The target is a CDI immunity protein domain-containing protein from Dickeya.

Target sequence: MNALDVINAWVDGYDSFYFFLPDGPYGRPFDNQYSIDKIEMDEVGLNIYFKEGVVFCFYGDVEVMEDYDKLIISKFTKFKFEDVSEAARYYDYGEVILTRF

Starting nanobody, numbered sequentially along the chain: QVQLVESGGGLVQAGGSLRLSCAASGYTSGIPIMGWYRQAPGKERELVAGIFVRDGYAYYADSVKGRFTISRDNAKNTVYLQMNSLKPEDTAVYYCAALVVDGKLVAYWGQGTQVTVSS

All structures and binding effects here are model predictions, and experiments might show something different.

What does A97R do in the binder's CDR3? The variant is predicted to bind much more tightly and becomes the template. Alanine packs against target F30, whereas arginine forms a salt bridge with target D31 and a hydrogen bond to Y18. The pose also shifts: binder Y37 leaves target R28 and F30 to hydrogen-bond with D31, binder I33 moves from F20 to Y18, and binder L47 meets F20. Pairing a positive charge with D31 probably helps, though the rearrangement may contribute too.

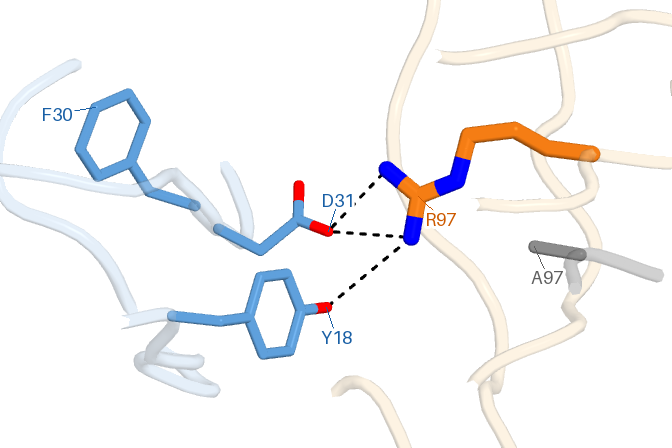
A97R with target Y18, F30 and D31, showing the old side chain in gray, the new one in orange and target residues in blue. Only one of the repeated predictions is pictured each time, with dashes for its possible hydrogen bonds; the text goes by what most predictions agree on, which may be fewer bonds.

How does V101P, also in CDR3, compare? Predicted affinity is about the same, and the template is kept. The binder's valine packs on the target's F101, while proline makes no lasting contact, and binder K104 loses target Q33. These contacts appear to add little here.

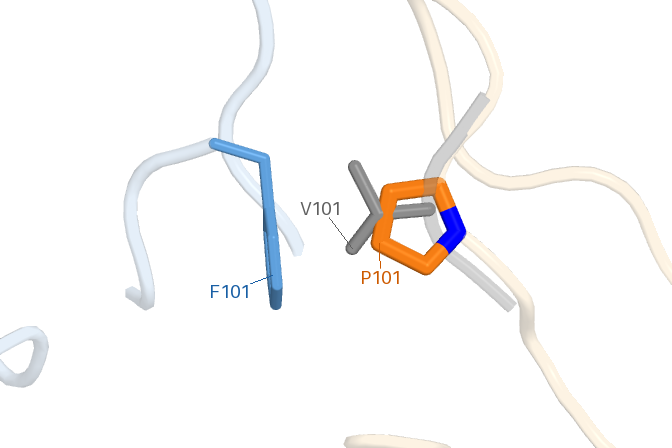
V101P beside target F101.

What follows from F52V in CDR2? The predicted effect is strongly negative, and no reliable pose emerges. Phenylalanine lies against target Y18, K70 and T99. Valine is probably too short to span that surface, although this is inferred from the template alone.

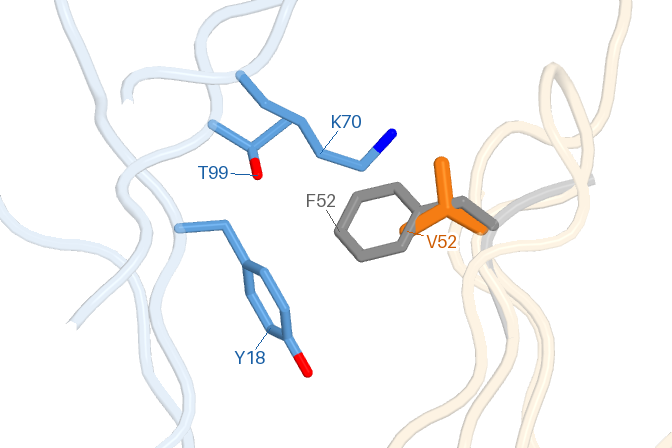
F52V laid onto the template's pose, with target Y18, K70 and T99.

What happens with V101L in CDR3? The modelled interaction gets stronger, and this variant becomes the template, carrying A97R with it. Like valine, leucine packs on target F101, and its longer side chain may fit the ring better. The contacts alone do not explain the gain, especially as binder R97 loses its hydrogen bond to target Y18.

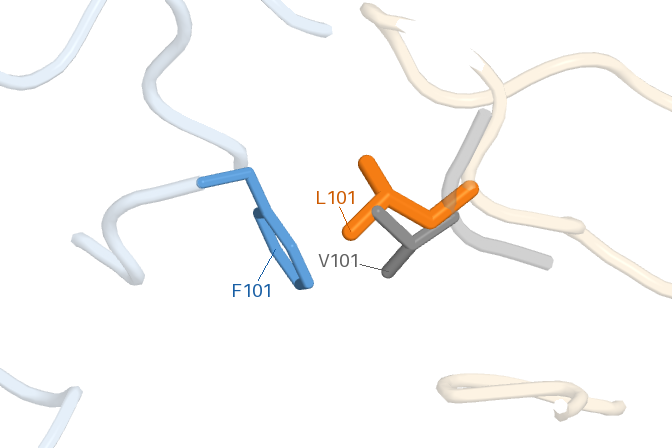
V101L beside target F101.

How does the complex respond to D55N in CDR2? The mutation is predicted to destabilize it greatly, leaving no trustworthy pose. The aspartate forms a salt bridge with target K70 while sitting near the negative D67 and D69. Asparagine keeps roughly the same shape without the charge, which suggests that attraction to K70 outweighs the nearby repulsion.

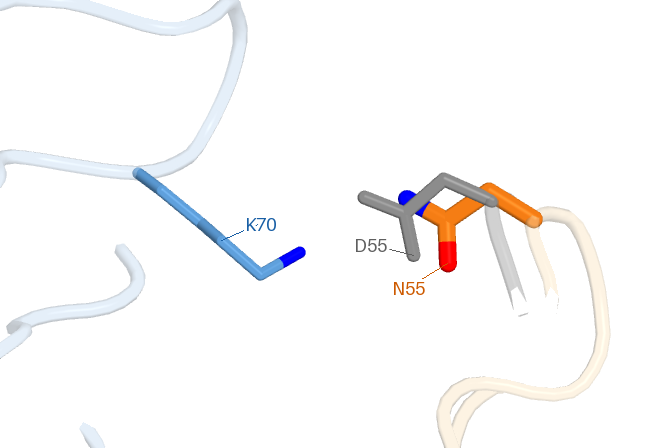
D55N laid onto the template's pose, with target K70.

What is the effect of Y59F in CDR2? Predicted affinity decreases sharply, and the binder cannot be placed with confidence. Tyrosine packs against target Y18 and F20 and hydrogen-bonds to Y18. Phenylalanine lacks only the hydroxyl, so that hydrogen bond is probably important.

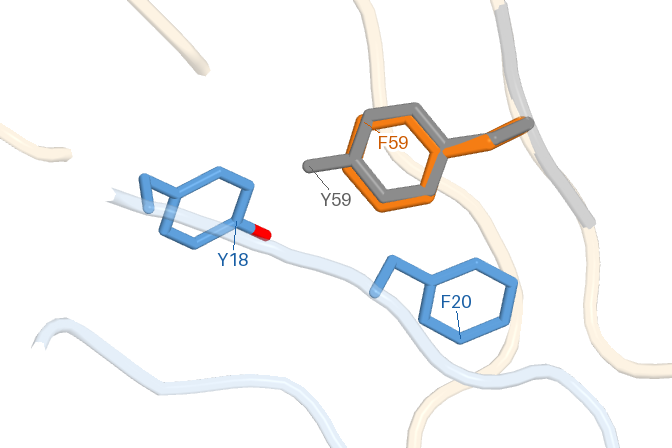
Y59F laid onto the template's pose, with target Y18 and F20.

How does L99I fare in CDR3? It is predicted to bind far more weakly, with no dependable pose. Leucine rests on target Y18. Isoleucine is equally large and hydrophobic but branches nearer the backbone, so the fit here seems to depend on shape.

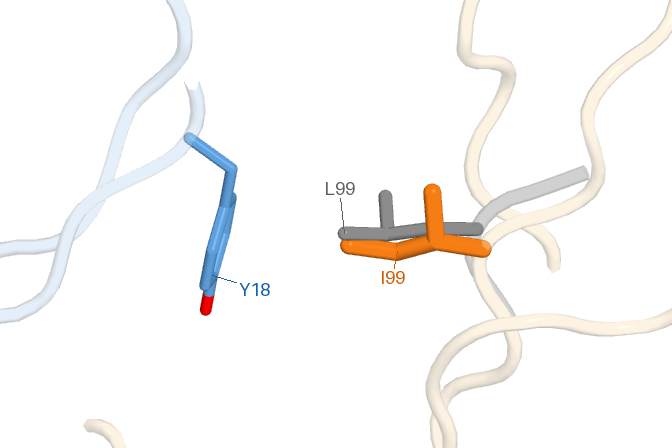
L99I beside target Y18.

And L99F at the same position? The modelled interaction gets much weaker. Phenylalanine keeps leucine's contact with target Y18 and also reaches Q33, but binder Y57 loses target I97 and binder L101 loses target F101. The bulkier ring may disturb how the surrounding residues settle.

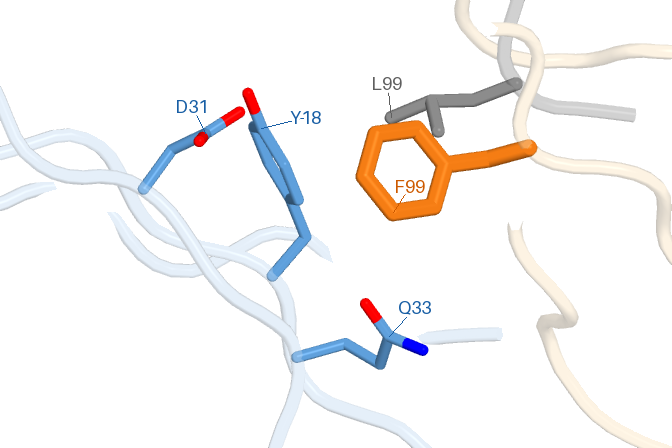
L99F with target Y18, D31 and Q33.

What does Y59K bring to CDR2? The predicted effect is strongly negative, and the binder adopts a different pose. In place of tyrosine's contacts with target Y18 and F20, lysine hydrogen-bonds to the backbone of target G13 and packs on Y14 and F101. A flexible, charged chain apparently cannot hold the original arrangement, and its new contacts do not compensate.

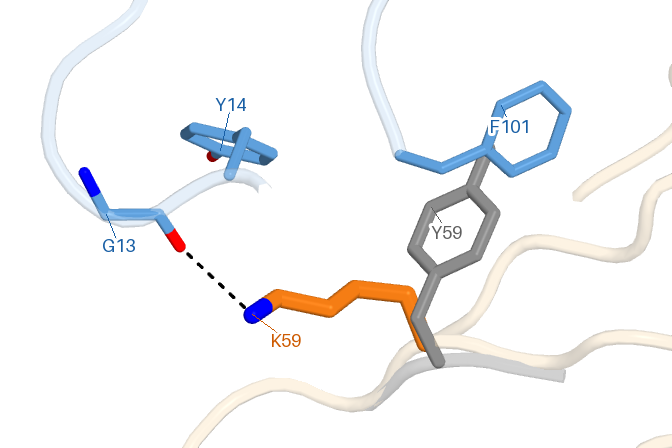
Y59K with the old binder laid onto the new pose, showing target G13, Y14 and F101.

What comes of L99N in CDR3? This variant is predicted to bind much more weakly. Asparagine gives up leucine's packing on target Y18 and only grazes Q33, while binder L105 loses Y18 and binder K104 loses Q33. Taken with the isoleucine and phenylalanine variants, this suggests that the site needs both leucine's nonpolar surface and its shape.

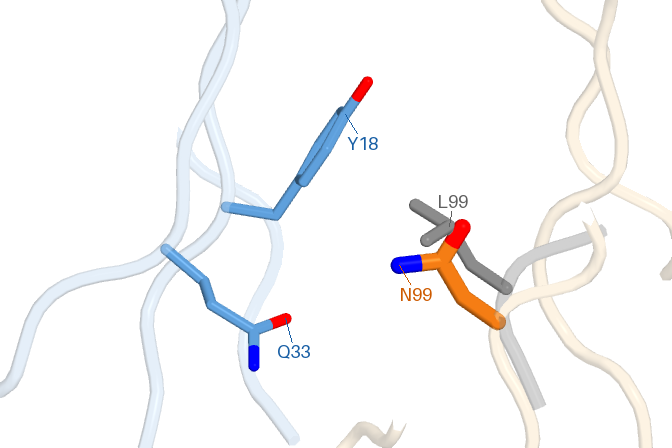
L99N with target Y18 and Q33.

Where does Y59L leave the CDR2 interface? It is predicted to destabilize the complex severely, and the pose is uncertain. Leucine is hydrophobic, but has neither the ring that lies on target Y18 and F20 nor a group to hydrogen-bond with Y18. Each replacement tried here removes the tyrosine hydroxyl, a plausible common cause.

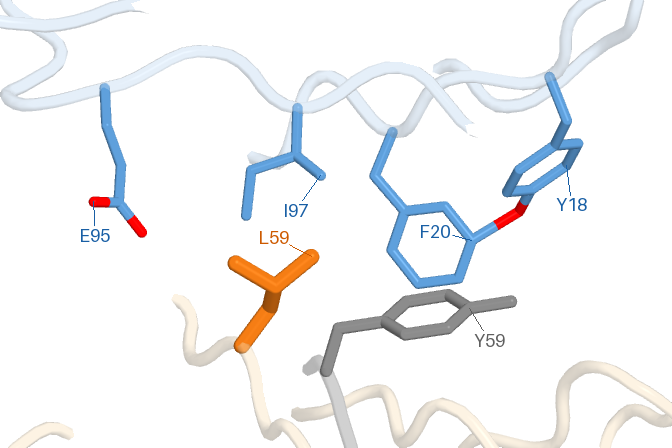
Y59L with target Y18, F20, E95 and I97.

What changes with Y57I in CDR2? Predicted affinity is essentially unchanged, and the template stays. Tyrosine packs on target K70 and I97, whereas isoleucine keeps only K70, and binder K104 slips away from target Q33. An aromatic ring seems unnecessary at this position.

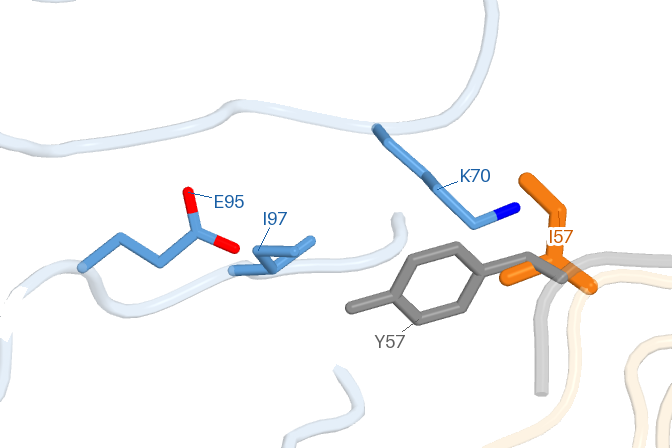
Y57I with target K70, E95 and I97.

How does P32L play out in CDR1? The modelled interaction gets weaker. Both proline and leucine touch target F101, but in the variant binder I33 and L101 lose that ring, and binder K104 loses target Q33. Binder D62 gains packing and a backbone hydrogen bond with target P22, while approaching the like-charged D23. Proline's rigidity may help arrange the residues around F101.

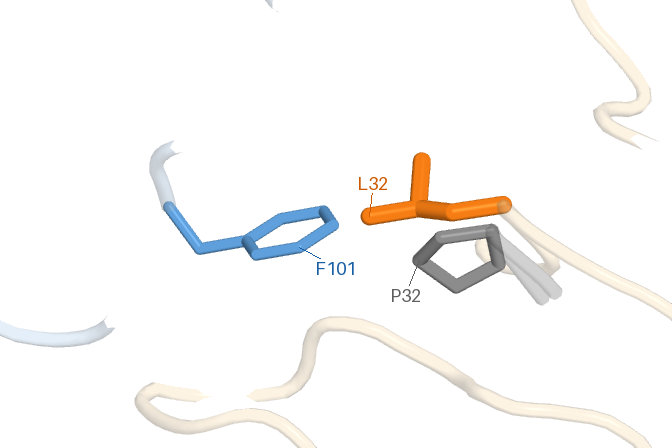
P32L beside target F101.

What does R54M mean for CDR2? Predicted affinity decreases. Arginine packs on target Y68 and forms a salt bridge with D69, despite lying near the positive K70. Methionine is long but uncharged and finds no consistent partner, suggesting that this acidic target loop favors a positive side chain.

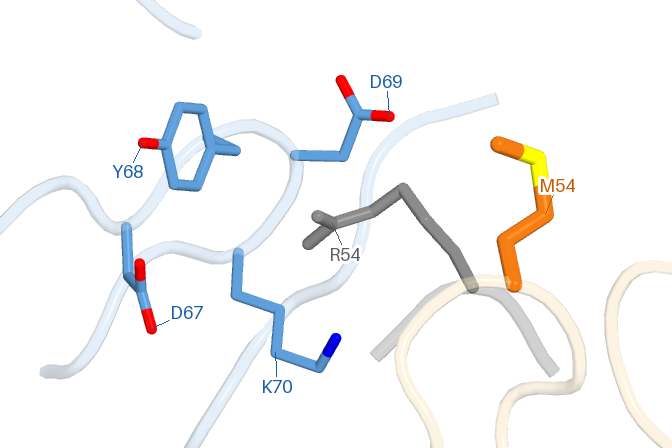
R54M with target D67, Y68, D69 and K70.

What is the result of L105I in CDR3? The variant is predicted to bind far more weakly. Leucine packs on target Y18, Q33 and F101, and its backbone hydrogen-bonds to Q33. Isoleucine retains only F101. Binder L101 and K104 also lose their contacts, although binder Y37 gains packing on target D31. Moving the branch point probably unseats this stretch of the loop.

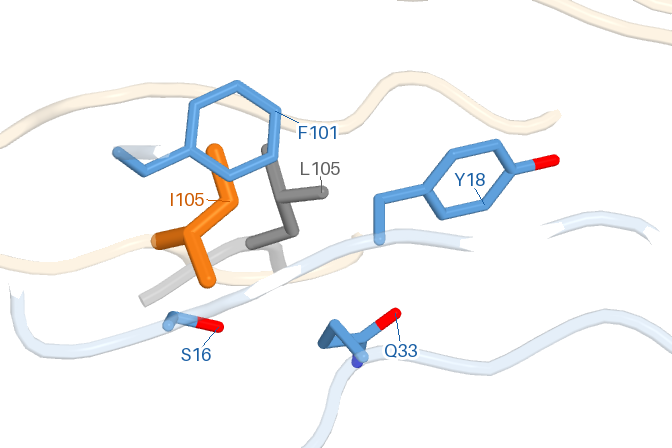
L105I with target S16, Y18, Q33 and F101.

And how does L105F compare with the template? The predicted effect is strongly negative. Phenylalanine touches target Q33 and F101 but loses Y18 and the backbone hydrogen bond. Binder F52 also leaves target Y18, and binder L101 leaves target F101. Binder Y57 gains a hydrogen bond to target E95 and binder D62 meets P22, without making up the difference. Leucine's shape seems to be what allows packing on Y18 together with the backbone bond.

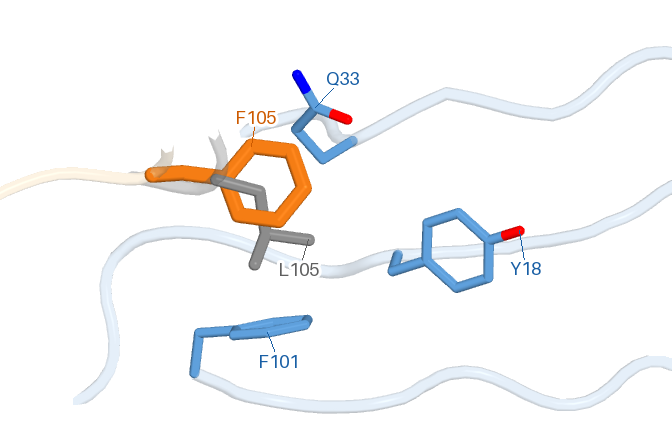
L105F with target Y18, Q33 and F101.

What happens when CDR2 carries D55Y? The modelled interaction gets much weaker, with no convincing pose. Tyrosine adds bulk and cannot form aspartate's salt bridge to target K70. Since the similarly sized asparagine also fares poorly, the missing charge is the simplest explanation for both.

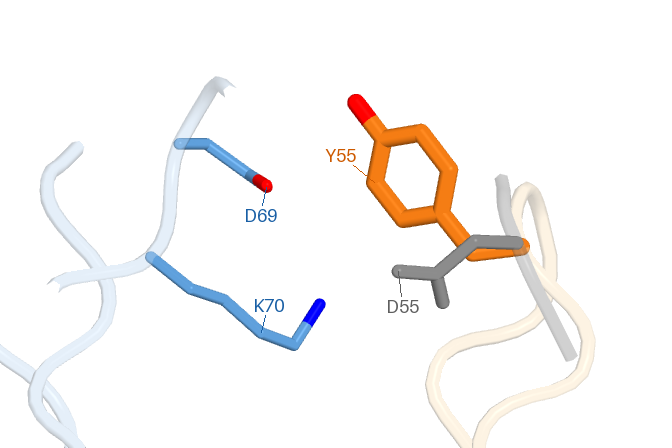
D55Y laid onto the template's pose, with target D69 and K70.

What does Y57G do in CDR2? It is predicted to bind more weakly. Glycine loses tyrosine's packing on target K70 and I97 and holds no other contact. Given that isoleucine is tolerated, the position probably needs some bulk against K70, though glycine may also loosen the loop.

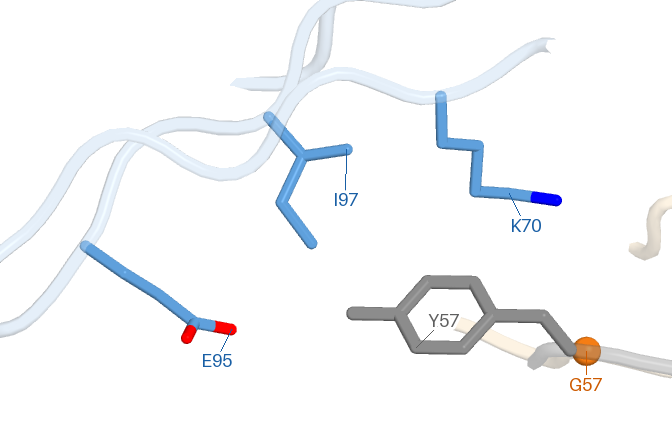
Y57G with target K70, E95 and I97.

How does I33M fare in CDR1? Predicted affinity decreases greatly. Methionine touches target Y18 and F101 just as isoleucine does, but binder L101 loses target F101, K104 loses Q33 and L105 loses Y18. The longer, more flexible chain may displace CDR3 from the surface they share.

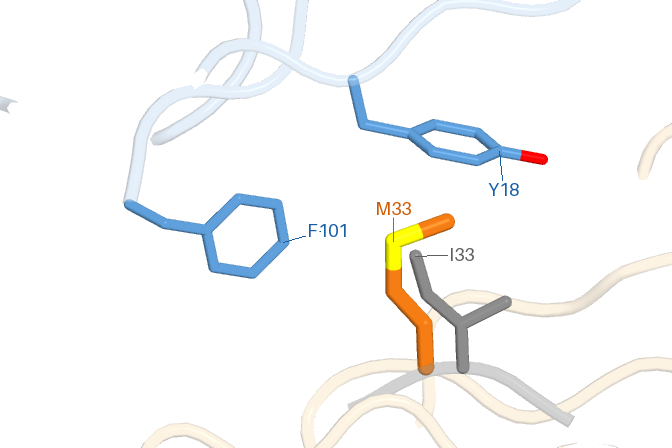
I33M with target Y18 and F101.

The best design overall is A97R+V101L, which is predicted to bind much more tightly than the starting nanobody, with moderate confidence in its modelled interface.

Its sequence is: QVQLVESGGGLVQAGGSLRLSCAASGYTSGIPIMGWYRQAPGKERELVAGIFVRDGYAYYADSVKGRFTISRDNAKNTVYLQMNSLKPEDTAVYYCRALVLDGKLVAYWGQGTQVTVSS

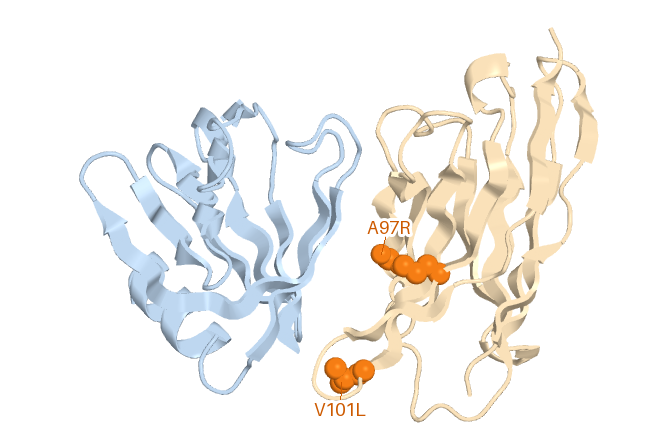
The whole final complex, with the target in pale blue, the binder in pale orange and side chains that differ from the start as orange spheres.

On the target's aromatic strand surface, formed by Y18, F20 and F101, the predictions favor closely fitted nonpolar and aromatic side chains. In the binder, these are P32 and I33 in CDR1, F52 and Y59 in CDR2, and L99, L101 and L105 in CDR3. Position 59 appears to need tyrosine's hydroxyl for target Y18, while positions 99 and 105 prefer leucine over both its isomer and a larger ring. Position 101 is more forgiving, with leucine the best of those tried.

Around that surface, the predictions favor complementary charges: binder R97 for target D31, binder R54 for target D69, and binder D55 for target K70. Binder position 57 accepts either tyrosine or isoleucine against K70. Framework contacts, including binder Y37 with target D31 and binder E44 with target R28, complete the modelled interface but are not tested by mutation.

The changes to avoid, on these predictions, are neutralizing binder positions 54 or 55, shrinking 52 to valine or 57 to glycine, and replacing Y59. Hydrophobic swaps at 32, 33, 99 and 105 are also disfavored, since even a residue that still touches the target can cost its neighbors their contacts.